Nanobody variants against a DUF6477 family protein

The target is a DUF6477 family protein from Pseudooceanicola.

Target sequence: MEDLTTRLSRLHRPRLLVDAAREGQALYDRNRDLSMLLGRVPGHGAAVMQLFDMEAAQETARRGRRGYRVRRHVAILTALVAEHSALRSAHDRHDLGHDLKVVP

Starting nanobody, numbered sequentially along its chain: QVQLVESGGGLVQAGGSLRLSCAASGIIDSILLTAWYRQDPGKQRALVARIIVIGSTKYDDSVKGRFTISRDNAKNTVHLQMNSLKPEDTAVYYCNAADLDSSKYYWGQGTQVTVSS

A model of the two together, with the target as the first chain:
């Protein structure tokens, strides 16, 4: 089973789209943006899973189907990157807590 | 195909204001970035300001605080509000739109901005 970091790293998207999603990080508001995209504000892991599916649908629409909306695609990628980063940071902070020598 | 139509250029006194508009039409679903460039005689076009569809902006240092780029998503129109104009701002201004494929760019016809002292 492929983990979320590996799955994210395998996405091949146009440079302008990736760059726009990176710039979108500064504008990202988790509560506002996930409410608009998902209808609710789930935990980071659930958000990443749902956003992956939504991103795939936009990429399919981009490649040749009608209904593509670049603004929506950027918003989805922005949220996907932000939520995955937040998920990773929580995991890393948890692991660092185990390594703290003051704990024992 | 994408068509860009500029408007709002003209002659203005130093210290005055102009508002440039760039209306996009055609197959615009993948246009991610819109920009304003200026061209001086004998020189290459230079970026003045650009905006991406999510609202993030960048400006040339010479116009920061005086010019504001904005996007009306409902009308597929991008504006450049030009305040505190100086004779040095005199140029032809071009609208540019970038497709997700970085090899595809669209240009408007250009609009003359002339700032008299």
């Amino acid at each position: 089973m492929e983990d979320l970091t590996t799955r994210l790293s395998r996405l091949h998207r146009p440079r302008l789209l990736v760059d726009a999603a990176r710039e979108g990080q500064a504008l990202y508001d988790r509560n506002r943006d996930l409410s608009m995209l998902l209808g609710r504000v789930p935990g980071h892991g659930a958000a990443v899973m749902q956003l992956f599916d939504m991103e795939a649908a936009q990429e399919t629409a981009r490649r040749g189907r009608r209904g593509y909306r670049v603004r929506r695609h950027v918003a989805i990628l922005t949220a996907l990157v932000a939520e995955h980063s937040a998920l990773r940071s929580a995991h890393d902070r948890h692991d660092l807590g185990h390594d703290l020598k003051v704990v024992p | 195909q994408v068509q860009l139509v500029e408007s709002g250029g003209g002659l203005v006194q130093a210290g005055g204001s102009l508002r440039l508009s760039c209306a996009a039409s055609g197959i615009i679903d993948s246009i991610l970035l819109t920009a304003w460039y200026r061209q001086d005689p004998g020189k290459q076009r230079a970026l003045v300001a650009r905006i991406i569809v999510i609202g993030s902006t960048k400006y040339d240092d010479s116009v920061k605080g005086r010019f504001t780029i904005s996007r009306d998503n409902a009308k597929n129109t991008v504006h450049l509000q030009m305040n505190s104009l100086k004779p040095e701002d005199t140029a032809v201004y071009y609208c540019n739109a970038a497709d997700l494929d970085s090899s595809k760019y669209y240009w408007g016809q250009g609009t003359q901005v002339t700032v008299s002292s």

All structures and rankings here are computed predictions, not measurements.

1. Swapping Lys58 to Asn in the binder's CDR2 leaves the ranking about level. Both side chains only graze the target's Glu23, so the lysine's charge seems to contribute little. The starting design remains the current lead.

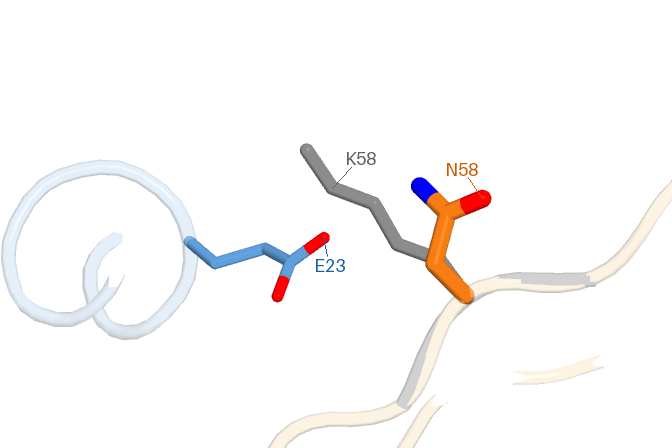
Lys58 to Asn near target Glu23, with the old binder overlaid on the new pose; old side chains are gray, new ones orange and target residues blue. The close-ups each come from a single predicted structure, whose polar contacts are dashed; some don't hold up in repeat predictions, and the text doesn't count them.

2. Val53 to Tyr, Ser56 to Gly and Lys58 to Arg, all in CDR2, rank far worse. In the current lead, Val53 lies against target Val70 and Arg71, and Ser56 hydrogen-bonds to target Glu23. The variant has no reliable pose. Tyrosine may crowd the valine's site, but the three effects cannot be separated.

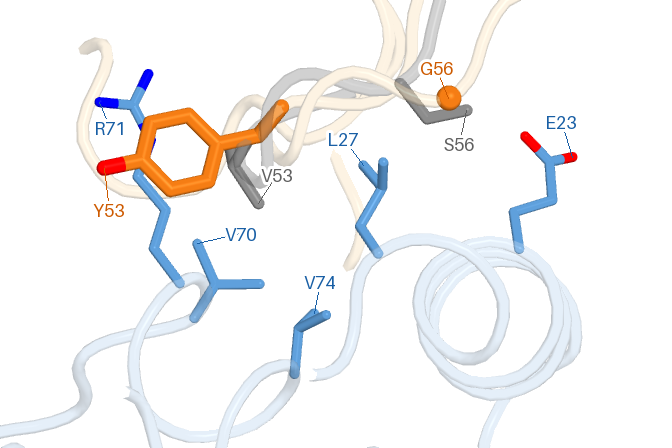
Val53 to Tyr and Ser56 to Gly, with target Glu23, Leu27, Val70, Arg71 and Val74.

3. The variant with Asp29 to Tyr, Arg50 to Lys and Ala98 to His ranks far worse, and its placement is uncertain. The swaps span all three CDRs. Originally, Asp29 makes a backbone hydrogen bond with target Val70, Arg50 forms a salt bridge with target Glu23, and Ala98 brushes target Leu16. Lysine keeps the charge but has less reach, one possible cause among several.

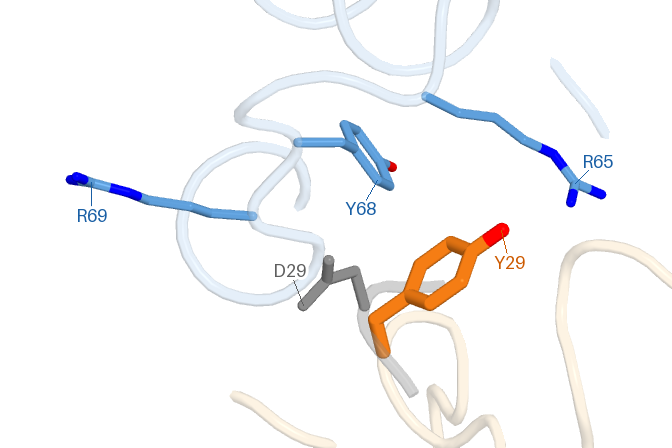
Asp29 to Tyr, with target Arg65, Tyr68 and Arg69.

4. Combining Asp29 to Tyr, Ile52 to Thr and Ser102 to Val ranks worse. Tyr29 keeps the backbone bond to target Val70, and binder position 102 has no steady contact either way. Ile52 rests against target Ala20 and Glu23, whereas the smaller, polar threonine only skims Glu23. That lost packing is the likeliest explanation, though it is not tested alone.

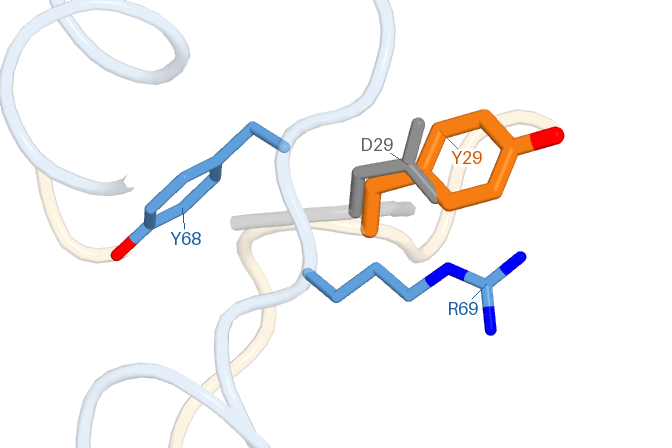
Asp29 to Tyr, with target Tyr68 and Arg69.

5. Asp29 to Gln, in CDR1, makes no real difference to the ranking. The backbone bond to target Val70 gives way to faint contacts with target Arg65, Tyr68 and Val70. Neither that bond nor the negative charge appears essential, and the current lead stays.

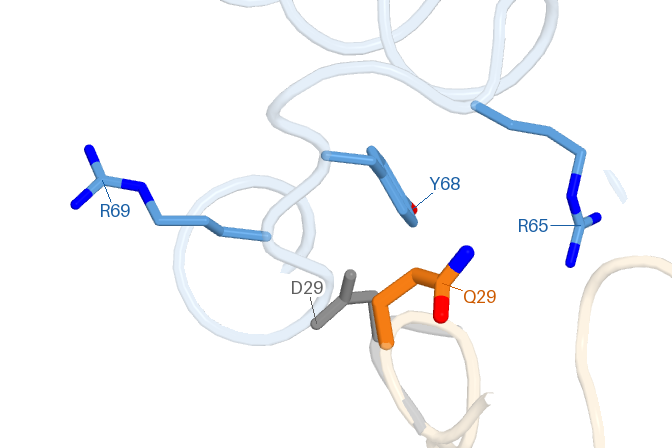
Asp29 to Gln, with target Arg65, Tyr68 and Arg69.

6. Together, Ser30 to Val, Ile54 to Lys and Ala98 to Val rank far worse and yield no dependable pose. In the current lead, Ser30 touches target Tyr68, and Ile54 lies against target Leu27 and Val74. A charged lysine plausibly suits that hydrophobic patch poorly, although either valine could also contribute.

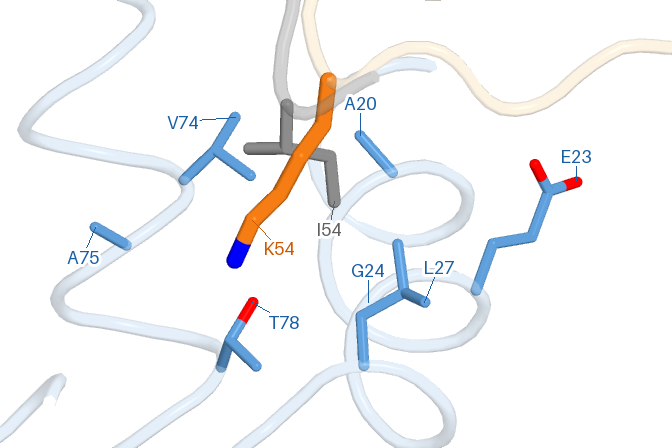
Ile54 to Lys, with target residues including Leu27, Val74, Ala75 and Thr78.

7. Leu32 to Ile, in CDR1, ranks better. Leucine sits among the target's helical Leu16, Leu17, Ala20 and Val70. Isoleucine keeps all of these and adds Val74. The two side chains are equally large and similarly hydrophobic, so branching closer to the backbone probably fits this site more snugly. This variant becomes the current lead.

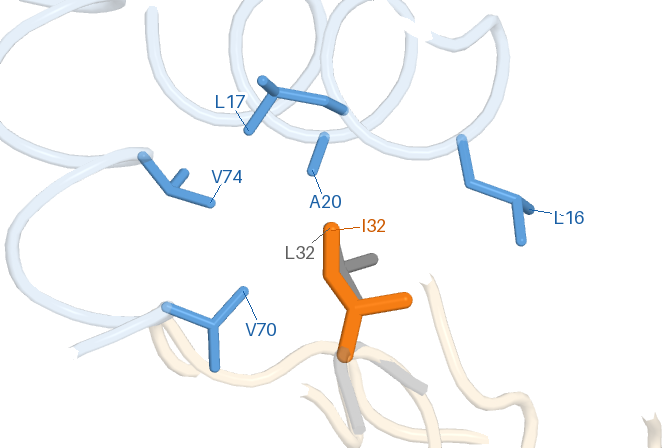
Leu32 to Ile, with target Leu16, Leu17, Ala20, Val70 and Val74.

8. With Ser30 to Arg, Ile54 to Arg and Gly55 to Leu, the design ranks far worse. Arg30 trades contact with target Tyr68 for a hydrogen bond to the backbone of target Arg62, but brings its charge near target Arg62 and Arg65. Arg54 still touches target Val74 but approaches target Arg32. Leu55 gains packing against target Leu27, while binder Ile32 and Val53 both lose Val74. Repulsion between like charges is a reasonable suspect.

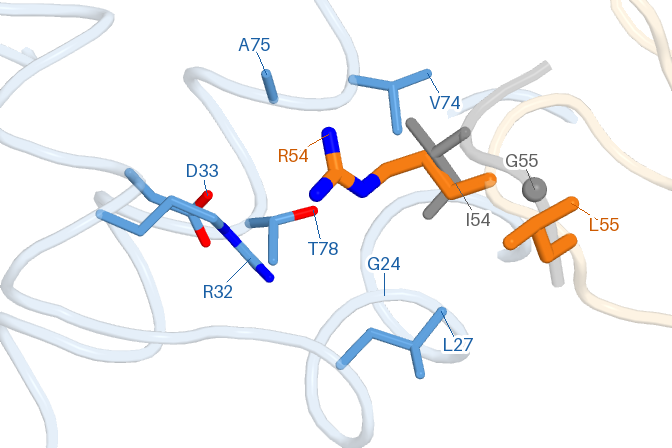
Ile54 to Arg and Gly55 to Leu, with target residues including Leu27, Arg32 and Val74.

9. The ranking holds steady with Gly55 to Asp. Either residue makes only glancing contact with target Leu27, suggesting that this CDR2 position lies at the interface's rim, where a charge can stay solvated. The swap is not kept.

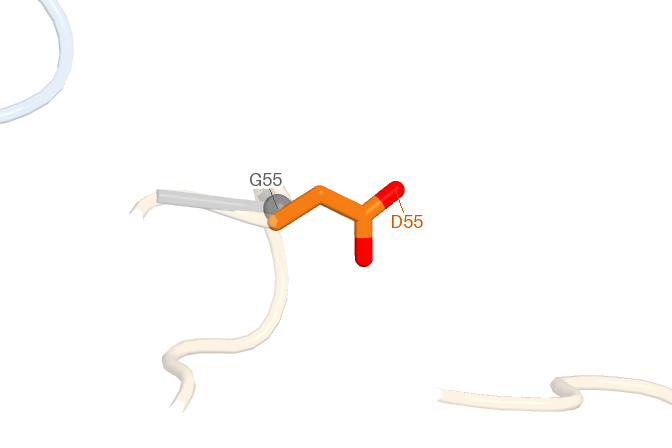
Gly55 to Asp, with no target residue close enough to draw.

10. Val53 to His, Asp101 to Gln and Tyr105 to Met together rank far worse. His53 retains the valine's contacts with target Arg71 and Val74 and adds a hydrogen bond to the backbone of that arginine. In CDR3, Gln101 replaces a salt bridge to target Arg62 with a bond to its backbone and contact with target Tyr68, while Met105 loses a light touch on target Leu16. Binder Ile52 also loses target Glu23. The new hydrogen bonds apparently cannot offset the lost charge pairing and packing.

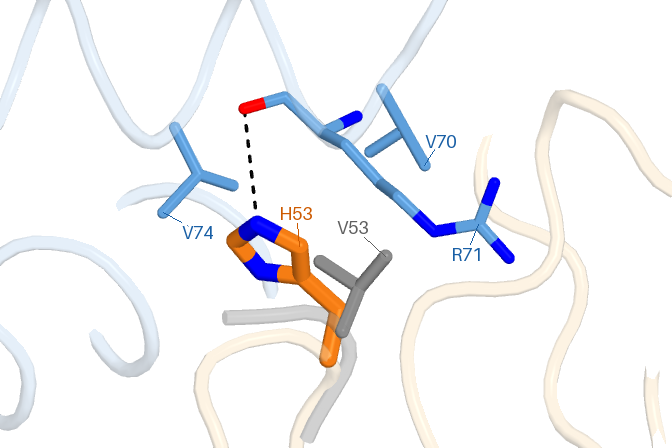
Val53 to His, with target Val70, Arg71 and Val74.

11. Leu100 to Phe, in CDR3, ranks about the same. Leucine covers target Pro14, Leu16, Leu17 and Tyr68, and the larger ring also reaches Arg62 and Val70. Meanwhile, binder Ser30 loses Tyr68 and binder Asp29 loses its backbone bond, so gains and losses may cancel. The current lead keeps leucine.

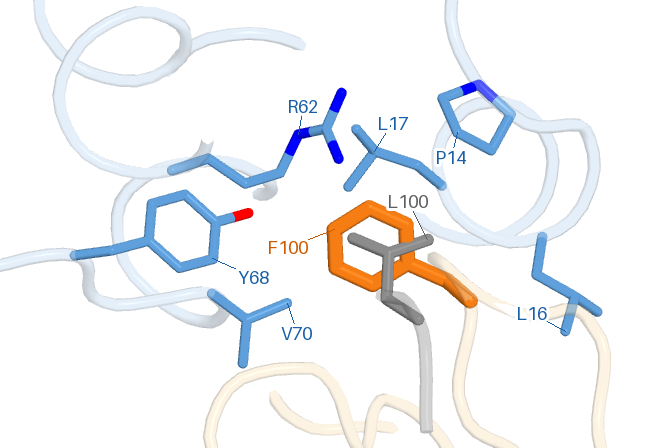
Leu100 to Phe, with target Pro14, Leu16, Leu17, Arg62, Tyr68 and Val70.

12. With Ser30 to Trp, the design ranks better. Serine touches only the target's loop residue Tyr68, whereas tryptophan lies against both Tyr68 and Arg62. A broad, uncharged ring is plausibly a good partner for an aromatic residue and an arginine. Binder Asp101 also gains a salt bridge to target Arg65, though binder Leu100 loses target Leu17. Trp30 joins Ile32 in the current lead.

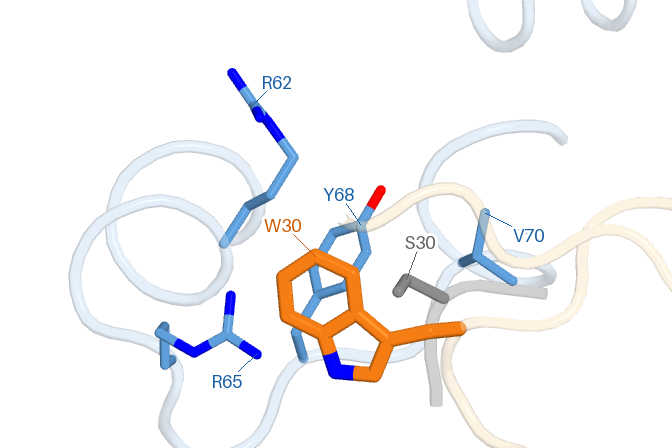
Ser30 to Trp, with target Arg62, Arg65, Tyr68 and Val70.

13. Trp30 to Tyr, Ser56 to Gly and Ser103 to Gly leave the ranking essentially unchanged. Tyr30 preserves contact with target Arg62 and Tyr68 and hydrogen-bonds to the Arg62 backbone. Gly56 gives up the bond to target Glu23, and Gly103 a marginal contact with target Leu16. Another aromatic ring seems able to serve at position 30, but none of these swaps is carried forward.

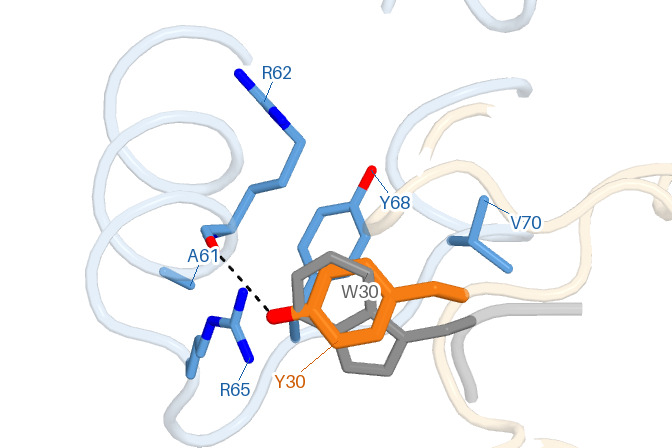
Trp30 to Tyr, with target residues including Arg62, Arg65 and Tyr68.

14. Ser56 to Tyr ranks on a par with the current lead, which stays. The hydrogen bond to target Glu23 disappears, and the ring instead spreads along the target helix over Glu23, Ala26 and Leu27. The serine's bond therefore looks replaceable.

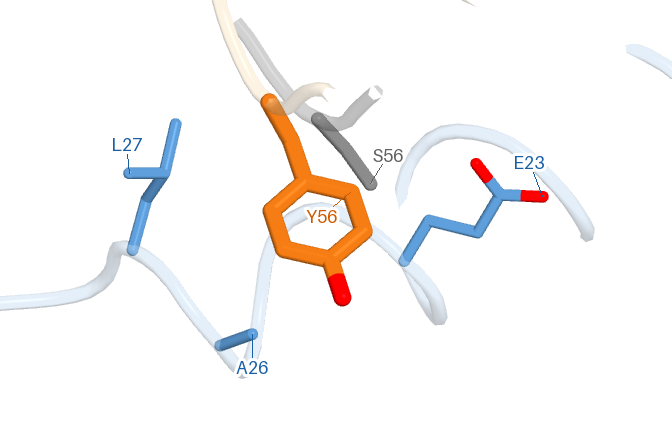
Ser56 to Tyr, with target Glu23, Ala26 and Leu27.

15. A variant carrying Asp29 to Tyr, Ile32 to Asn and Gly55 to Tyr ranks far worse, with no trustworthy binding geometry. Asp29 offers a backbone bond in the current lead and Gly55 is peripheral, but Ile32 fills the hydrophobic site around target Leu16, Leu17, Ala20, Val70 and Val74. Asparagine's polar amide would find few partners there, making it the leading suspect, though the tyrosines cannot be cleared.

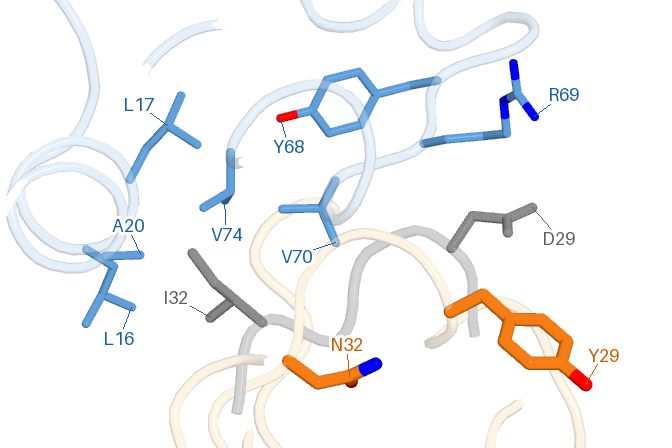
Ile32 to Asn and Asp29 to Tyr, overlaid on the earlier design's pose, with target residues including Leu16, Leu17, Tyr68 and Val70.

16. Leu33 to Thr, Val53 to Ile and Ser56 to Ala rank better as a set. Binder position 33 has no steady target contact before or after. Ile53 keeps target Arg71 and Val74, and Ala56 exchanges the Glu23 hydrogen bond for packing against target Leu27. Binder Ile54 gains target Arg71 and Thr78, and binder Ala98 gains target Leu16, while Asp29's backbone bond is lost. Broader nonpolar contact may explain the gain, but no single swap can be credited. All three enter the current lead.

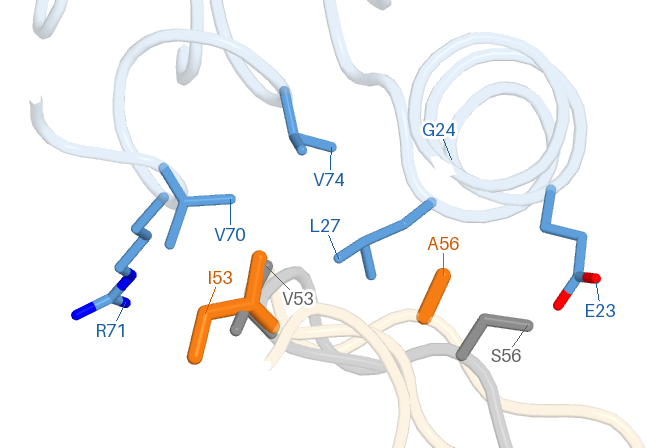
Val53 to Ile and Ser56 to Ala, with target residues including Glu23, Leu27, Arg71 and Val74.

17. Ile32 to Met ranks far worse. Methionine still touches target Leu16, Leu17, Val70 and Val74, but loses Ala20. That loss alone hardly explains so large a drop; the flexible, unbranched chain may fill the site less well. Isoleucine stays.

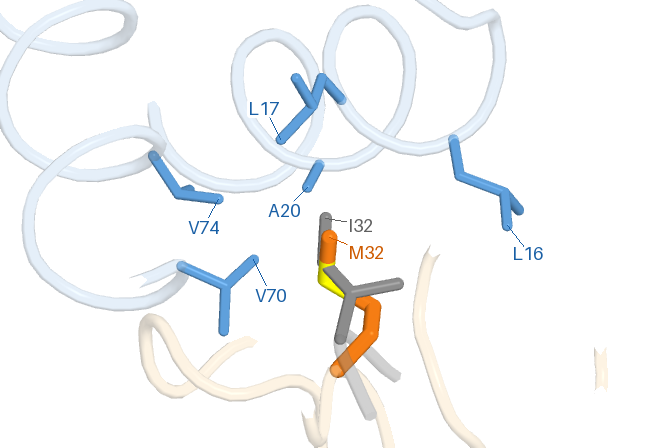
Ile32 to Met, with target Leu16, Leu17, Ala20, Val70 and Val74.

The best design overall is variant 16, carrying Ser30 to Trp, Leu32 to Ile, Leu33 to Thr, Val53 to Ile and Ser56 to Ala. It ranks far better than the start, and its interface is predicted with confidence.

Final sequence: QVQLVESGGGLVQAGGSLRLSCAASGIIDWIITTAWYRQDPGKQRALVARIIIIGATKYDDSVKGRFTISRDNAKNTVHLQMNSLKPEDTAVYYCNAADLDSSKYYWGQGTQVTVSS

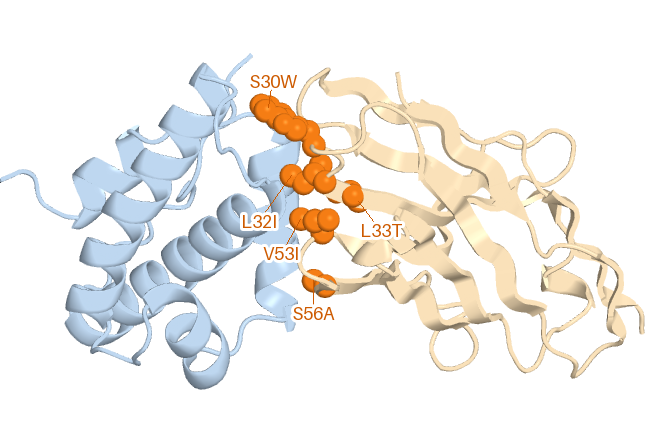
The final complex, with the target pale blue, the binder pale orange and side chains that differ from the start as orange spheres.

The predictions favor a mostly hydrophobic face against this target's helices. Binder position 32 is shape-sensitive: among target Leu16, Leu17, Ala20, Val70 and Val74, isoleucine beats leucine, and methionine does poorly. Branched nonpolar residues at binder positions 52 to 54 cover target Ala20, Glu23, Arg71, Val74, Ala75 and Thr78. An aromatic ring at binder position 30 suits target Arg62 and Tyr68, and leucine or phenylalanine at 100 covers target Pro14, Leu17 and Tyr68. Salt bridges from binder Arg50 to target Glu23 and from binder Asp101 to target Arg65 complete the modelled interface, while binder positions 29, 55, 56 and 58 tolerate the single swaps tried. The predictions disfavor polar residues at 32 or 52, large rings at 53, and positive charges at 30 or 54, although those warnings come only from variants with several swaps.